Design review of a minibinder against the Finegoldia magna HicB family protein

The binder covered a mixed surface on the HicB family protein of Finegoldia magna: a nonpolar helix face, a tyrosine on a neighbouring strand, and acidic loops along the edges. All statements about binding are inferred from computed structures, and no structure or outcome was measured.

Target sequence: MKNDILYPVVMSKEDGRYFAQCYDYEEIYAEGDTIEEALKNIKEVFGLIFYDFEEDEYKKASNIEDIMKELKEGEFVVYVNVWLPYEFSKVKVVNTKKTLTIPNHLNMLGQYKNINFSKILTEALEKELNVK

Starting 70-residue binder: QIERYVELLFAIVRRQYRIAEKKGLVTPEVEKIYYDAVEIVSEGSSDPDFYPKALKKLKKLLRKLVSLRR

Residues below belong to the binder unless marked as the target's. On helix 1 of the starting design, Tyr5, Leu8, Ile12 and Arg15 covered a strip that included target Leu48, Val45 and Tyr29. On helix 3, Lys59, Arg63 and Arg69 formed salt bridges with the acidic edges. Each design was compared with the baseline, meaning the best design up to that point.

1. Arg69→Gln and Arg70→Glu ranked about level with the starting design, which remained the baseline. At the end of helix 3, Gln69 gave up the salt bridge to target Glu26, while Glu70 removed a positive charge from the vicinity of target Lys59. Losing an attraction and relieving a repulsion may have cancelled out, although several helix 1 contacts also shifted.

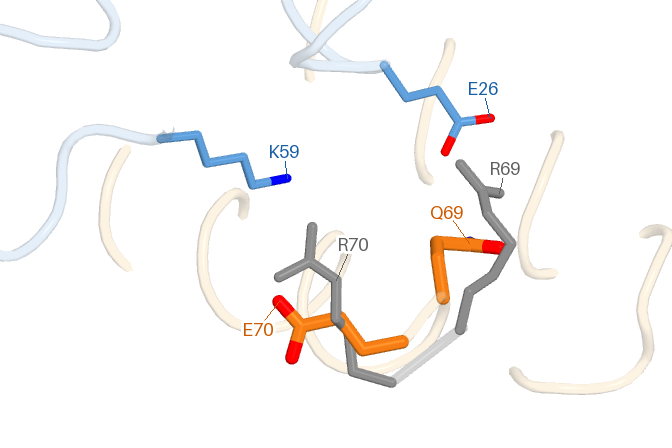
Arg69→Gln and Arg70→Glu near target Glu26 and Lys59, with old side chains gray, new ones orange and target residues blue. Each close-up shows one of several predicted models, with close polar atoms joined by dashes; some don't hold up in repeat predictions, and the text doesn't count them.

2. With Leu8→Glu and Gln16→Asn, both in helix 1, the design ranked worse. Leu8 had rested against target Asn41 and Leu48, whereas Glu8 met target Leu48 and Val91 in a different binding orientation. Asn16 lacked the hydrogen bond that glutamine had made to the backbone of target Glu26. A carboxylate among nonpolar side chains was a plausible cost, but the substitutions were not tested separately.

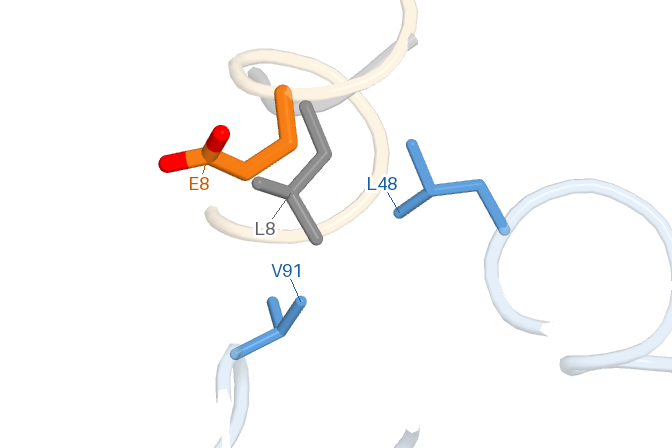
Leu8→Glu beside target Leu48 and Val91, with the old binder superimposed on the new pose.

3. Leu55→Val, Leu62→Tyr and Arg69→Glu, all in helix 3, underperformed badly in silico. The leucines had contacted target Leu48 and Glu27, respectively, and Arg69 had paired with target Glu26. The variant could not be placed reliably, so its contacts were unknown. Turning a positive side chain negative beside an acidic loop may have contributed.

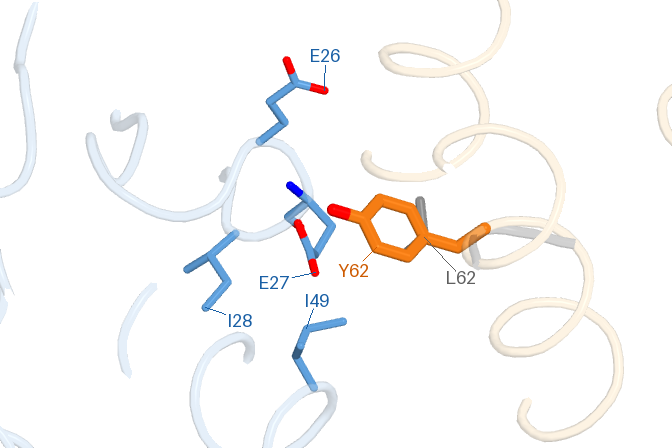
Leu62→Tyr overlaid on the earlier pose, near target Glu26, Glu27, Ile28 and Ile49.

4. The design carrying Gln1→Gly, Leu8→Met and Arg70→Phe ranked far worse, and no dependable complex emerged. Gln1 had made no stable target contact and Arg70 had only sat near a like charge. That cast suspicion on replacing the branched interface residue Leu8 with a more flexible methionine, without isolating it.

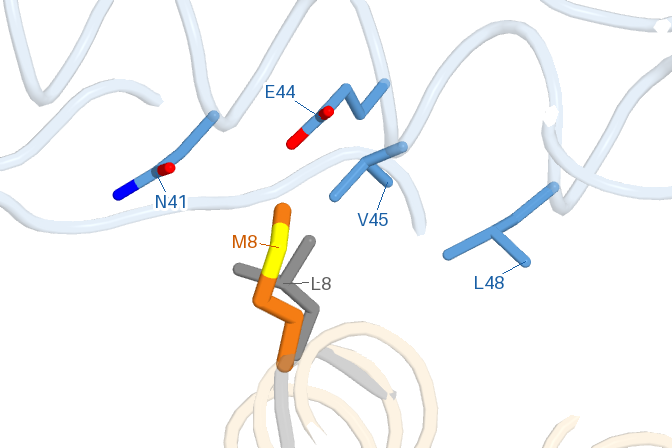
Leu8→Met overlaid on the earlier pose, among target Asn41, Glu44, Val45 and Leu48.

5. Ile2→Leu and Arg15→His outperformed the starting design in silico and became the baseline. In helix 1, Leu2 grazed target Val91, where isoleucine had made no lasting contact, and His15 lay against target Tyr29 as arginine had. Leu8 also gained target Val45, and Arg70 no longer sat close to target Lys59. A compact ring may suit the tyrosine better than a long charged chain, though either substitution could have been responsible.

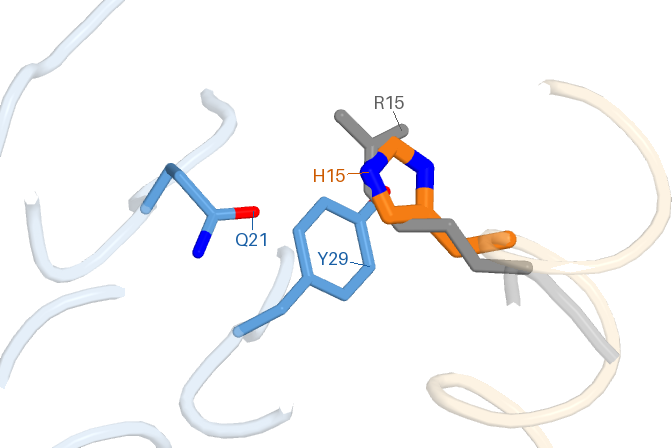
Arg15→His beside target Gln21 and Tyr29.

6. Combining His15→Tyr, Val66→Asn and Arg69→Ala gave a design that ranked worse. Tyr15 retained contact with target Tyr29 and added a hydrogen bond to target Gln21. In helix 3, however, Asn66 only brushed target Glu27, which valine had leaned against, and Ala69 lost the salt bridge to target Glu26. Those losses may have outweighed the new bond.

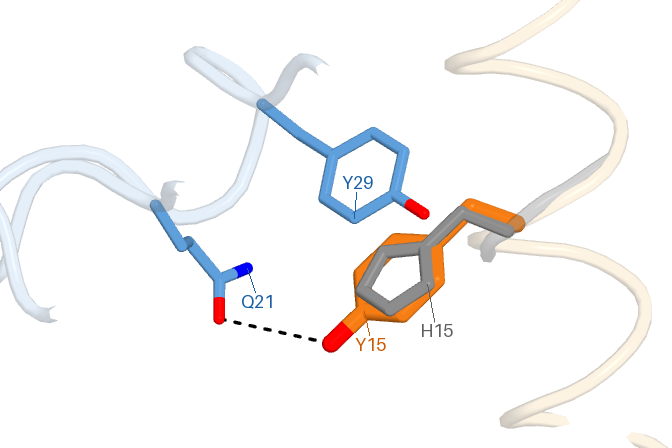
His15→Tyr beside target Gln21 and Tyr29.

7. Leu8→Tyr, Ala11→Val and Lys59→Gly ranked far worse, with no trustworthy placement of the binder. Leu8 had fitted against target Asn41 and Val45, and Ala11 had just reached target Tyr29. Lys59 had bonded to the backbone of target Leu48 and paired with target Asp52. Glycine offers no side chain for either role and tends to destabilize helices, while tyrosine may have crowded position 8.

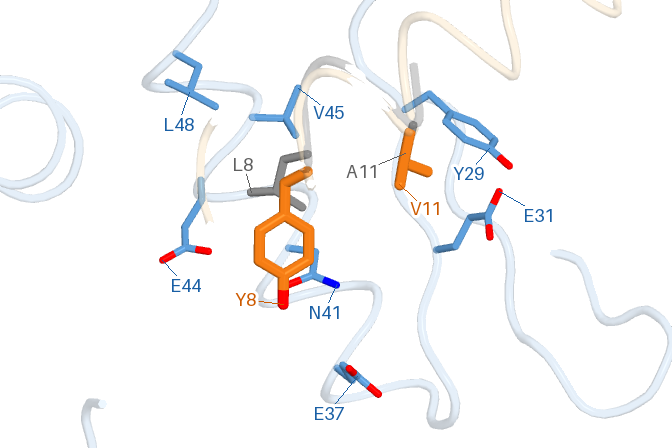
Leu8→Tyr and Ala11→Val overlaid on the earlier pose, near target Tyr29, Glu31, Asn41 and Val45.

8. The pair Leu9→Ile and Lys59→Tyr underperformed the baseline in silico. Ile9, in helix 1, sat more firmly against target Leu48 than leucine had. Tyr59 preserved the hydrogen bond to that residue's backbone but lost target Ile49 and the salt bridge to target Asp52, suggesting that the bond alone could not replace lysine's contribution. Tyr5 also parted from target Val91.

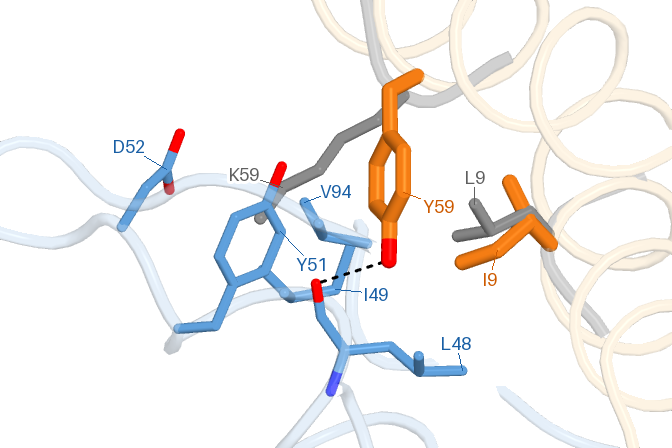
Lys59→Tyr and Leu9→Ile near target Leu48, Ile49, Tyr51 and Asp52.

9. With Leu8→Phe, Ile12→Lys and Lys59→Glu, the design ranked far worse, and its position on the target was uncertain. Ile12 had covered target Glu27, Tyr29 and Val45 from helix 1. In the old orientation, Lys12 would have brought charge into that partly nonpolar patch, Glu59 would have faced the like charge of target Asp52, and Phe8 would have needed extra room. Any of these could have hurt.

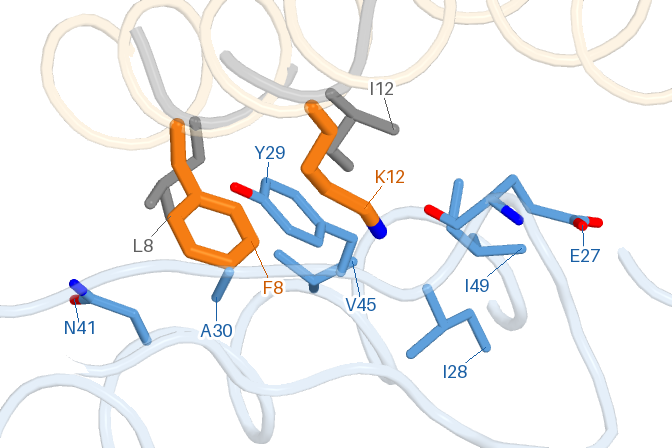
Ile12→Lys and Leu8→Phe overlaid on the earlier pose, near target Glu27, Tyr29, Asn41 and Val45.

10. Gln1→Ser, Arg4→His and Ala11→Val ranked better, and all were carried forward. Position 1 still had no steady partner. In helix 1, Arg4 had formed a salt bridge with target Glu44 but lay close to the positive target Lys40; His4 hydrogen-bonded to the same glutamate without that repulsion. Val11 settled against target Tyr29 and Glu31, a surface alanine had scarcely reached. Both charge relief and fuller packing were plausible contributors.

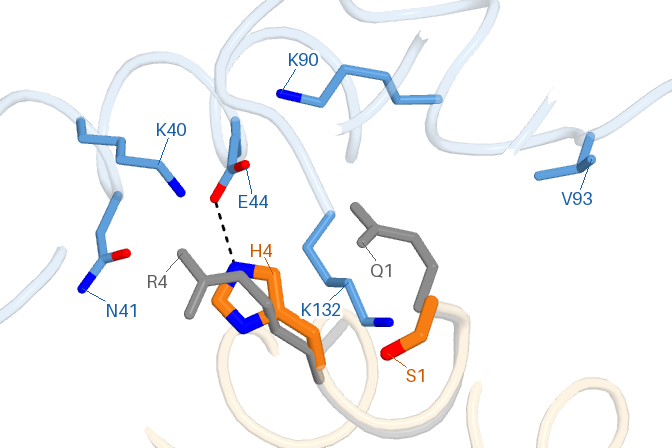
Arg4→His and Gln1→Ser with target Lys40, Asn41, Glu44 and Lys90.

11. Ile19→Lys and Tyr35→Glu left the ranking essentially unchanged and were not kept. Lys19 gave a previously unengaged helix 1 position a salt bridge to target Glu26, while position 35, in helix 2, stayed out of the interface. Leu8 and Lys59 gained contacts too, so the contacts did not explain the lack of improvement.

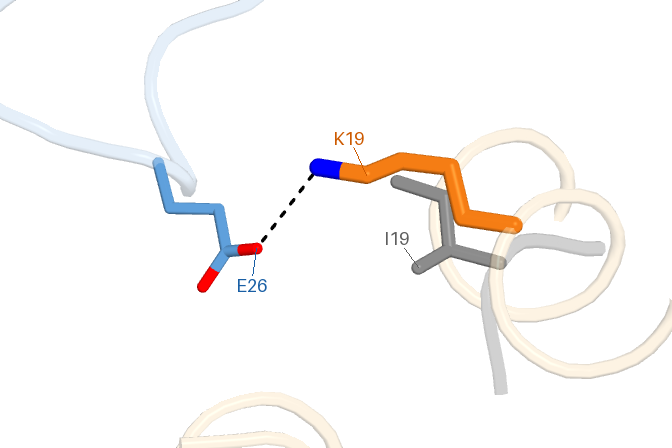
Ile19→Lys beside target Glu26.

12. Leu8→Phe, Leu9→Val and His15→Leu underperformed by a wide margin in silico, yielding no reliable complex. In the baseline, Leu8 had nestled among target Asn41, Glu44 and Val45, Leu9 had met target Leu48, and His15 had met target Tyr29. Every replacement was hydrophobic, which suggested that helix 1 needed a matching shape as well as nonpolar surface.

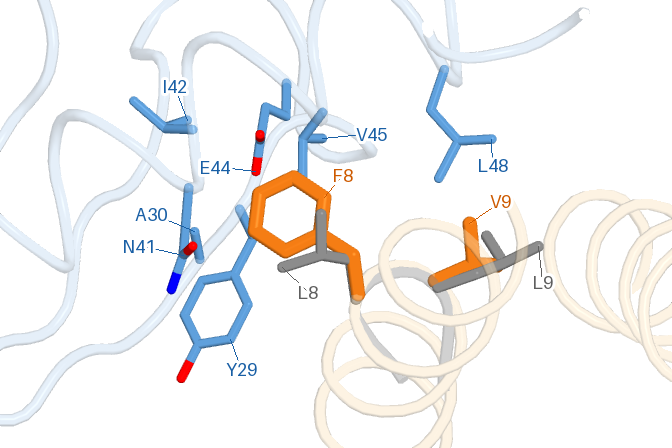
Leu8→Phe and Leu9→Val overlaid on the earlier pose, near target Asn41, Glu44, Val45 and Leu48.

13. The design with Tyr5→Leu and Arg70→Asn ranked about the same, so the baseline stood. Leu5 held tyrosine's contacts with target Leu48, Lys90 and Val91, though not with target Glu44. At the C-terminus, Asn70 shed only a faint contact with target Glu26. An aromatic ring appeared dispensable at position 5.

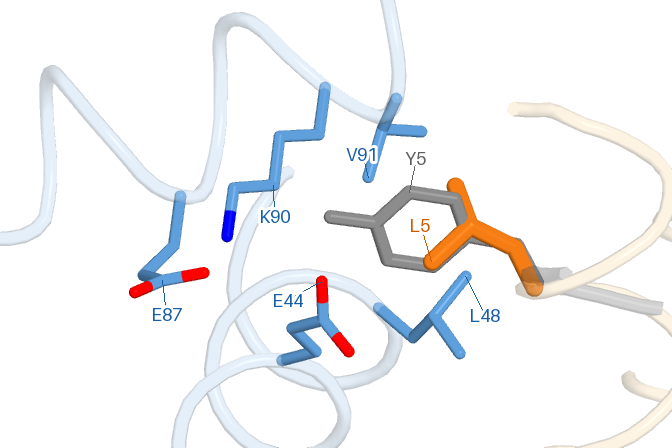
Tyr5→Leu among target Glu44, Leu48, Lys90 and Val91.

14. Lys59→Arg, Val66→Lys and Arg69→His ranked far worse. Arg59 reproduced lysine's hydrogen bond and salt bridge, and Lys66 turned valine's light touch on target Glu27 into a salt bridge. His69 lost the ion pair with target Glu26. On helix 1, Leu8 lost target Glu44 and Ile12 lost target Tyr29, hinting at altered seating, but the contacts did not fully explain so large a drop.

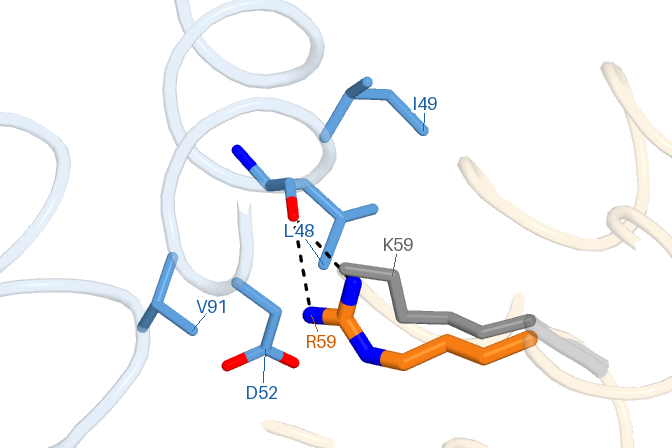
Lys59→Arg near target Leu48, Ile49 and Asp52.

15. Together, Tyr5→Leu, Ile12→Ala and Gln16→Asn outperformed the baseline in silico and replaced it. Leu5 retained all of tyrosine's partners, and Asn16 kept the hydrogen bond to the backbone of target Glu26. Ala12 lost target Val45 and only skimmed target Glu27 and Tyr29. Meanwhile, Leu2 reached target Val93, His15 bonded to target Gln21, and Lys59 bonded to the backbone of target Ile49. The smaller side chains may have let the binder settle more snugly. Design 13 suggested that Leu5 alone was insufficient, but no substitution was isolated.

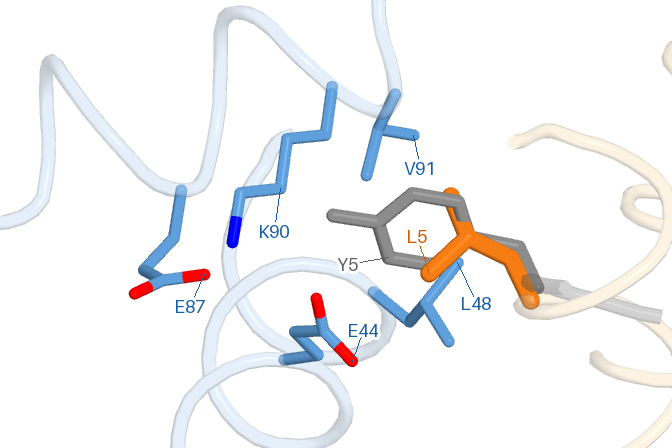
Tyr5→Leu with target Glu44, Leu48, Glu87, Lys90 and Val91.

16. Leu55→Gln, Leu62→Arg and Arg70→Asn underperformed severely in silico. Gln55 still met target Leu48, and Arg62 met target Ile49 as well as leucine's partner, target Glu27. Asn70 reduced a salt bridge with target Glu26 to a hydrogen bond. Asn16 and Lys59 lost their bonds to the backbones of target Glu26 and Ile49, respectively. Polar replacements for the helix 3 leucines may have been costly to bury against nonpolar surface.

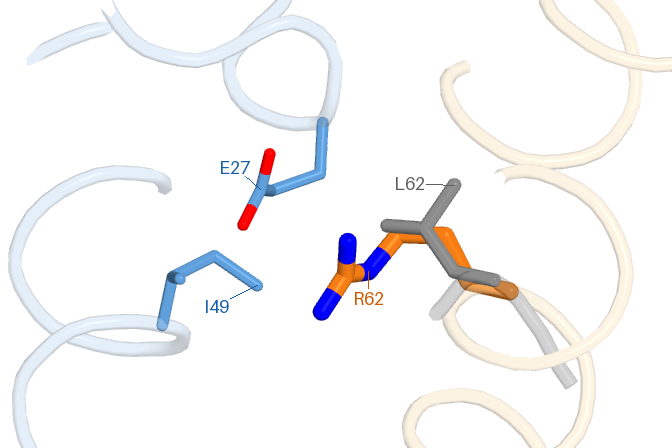
Leu62→Arg beside target Glu27 and Ile49.

17. With Leu8→Phe, His15→Phe and Leu62→Glu, the design ranked far worse. Phe8 touched the same residues as leucine, but Phe15 could not form histidine's hydrogen bond to target Gln21. Glu62 made only slight contact with target Glu27, consistent with repulsion between acids. His4 and Asn16 also lost their hydrogen bonds to the target, perhaps because the larger rings displaced helix 1.

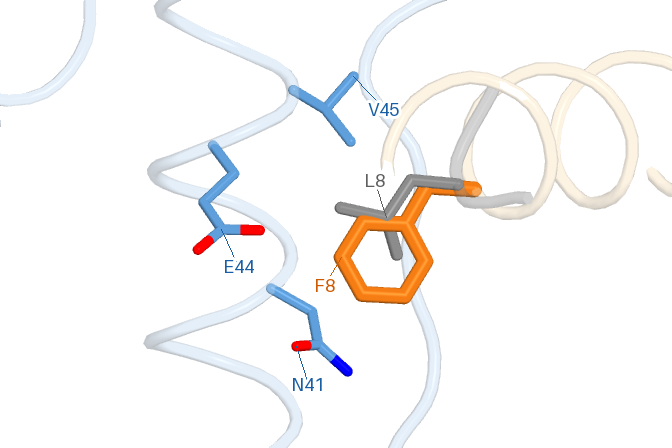
Leu8→Phe among target Asn41, Glu44 and Val45.

18. Leu2→Lys, Ala12→Leu and Leu55→Met ranked worse. Lys2 exchanged nonpolar contact with target Val93 for a hydrogen bond to the backbone of target Lys90, and Met55 sat more loosely against target Leu48. Leu12 reached target Ile28, Tyr29, Val45 and Ile49, and new polar contacts formed nearby. However, Leu5 lost target Glu44 and Lys90, and Val11 lost target Glu31. Extra bulk at position 12 may have come at the expense of the fit earlier in the helix.

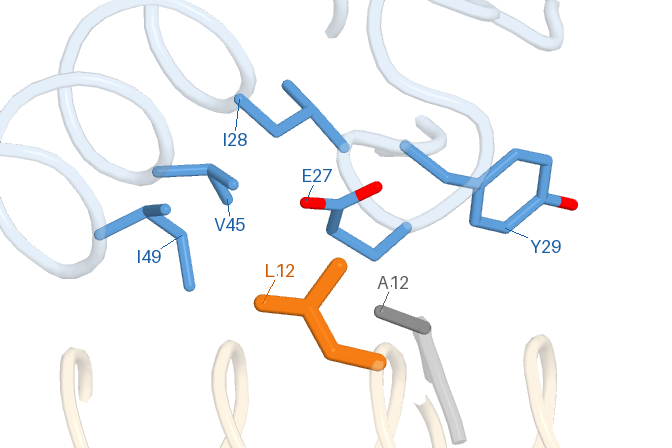
Ala12→Leu among target Glu27, Ile28, Tyr29, Val45 and Ile49.

19. The combination of Leu5→Trp, Arg14→His and His15→Leu greatly underperformed in silico. Trp5 retained most of leucine's packing and hydrogen-bonded to target Glu44, while His14 lost a marginal contact with target Glu31. Leu15 lay against target Phe19, Tyr29 and Ala30 but could not bond to target Gln21. Leu8 lost target Val45 and Val11 lost target Tyr29, which Ala12 and Ile19 now contacted, suggesting that helix 1 had shifted unfavorably.

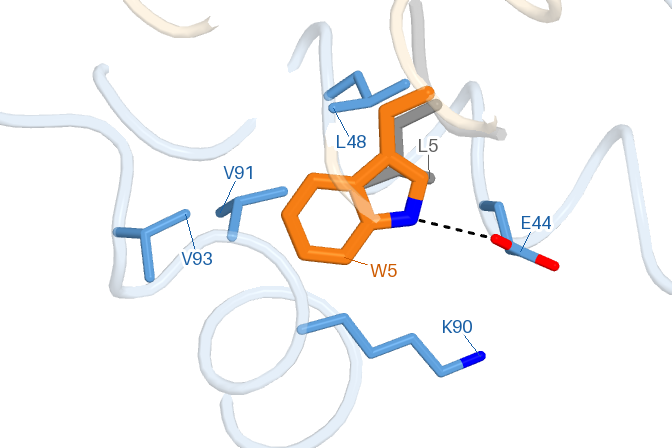
Leu5→Trp among target Glu44, Leu48, Lys90, Val91 and Val93.

Design 15 was the best overall, ranking far better than the start with a confidently predicted interface. It carried Gln1→Ser, Ile2→Leu, Arg4→His, Tyr5→Leu, Ala11→Val, Ile12→Ala, Arg15→His and Gln16→Asn.

Final binder sequence: SLEHLVELLFVAVRHNYRIAEKKGLVTPEVEKIYYDAVEIVSEGSSDPDFYPKALKKLKKLLRKLVSLRR

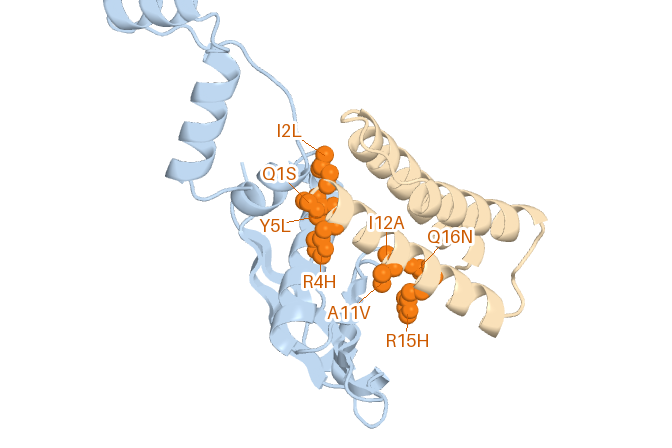
The final complex, with the target pale blue, the binder pale orange and side chains that differ from the start as orange spheres.

On helix 1, the predictions favored moderate-sized nonpolar side chains: Leu5, Leu8 and Leu9 over the target helix around Val45 and Leu48, Leu2 beside target Val93, and Val11 with a small Ala12 near target Tyr29. Around these they favored compact hydrogen-bonding residues, with His4 facing target Glu44, His15 reaching target Gln21, and Asn16 meeting the backbone of target Glu26. On helix 3, they favored keeping Leu55, Leu62 and Val66 nonpolar, Lys59 between target Asp52 and the nearby target backbone, and Arg69 near target Glu26, although design 1 tolerated its loss alongside Arg70→Glu.

The predictions disfavored every design that replaced Leu8, His15, Leu55, Lys59 or Leu62, even conservatively. Because substitutions always came in groups, these preferences remained inferences. On that evidence, the things to avoid were aromatic bulk or charge at position 8, acids facing the acidic loops from positions 59 and 62, and larger side chains that added local contacts while disturbing the fit elsewhere.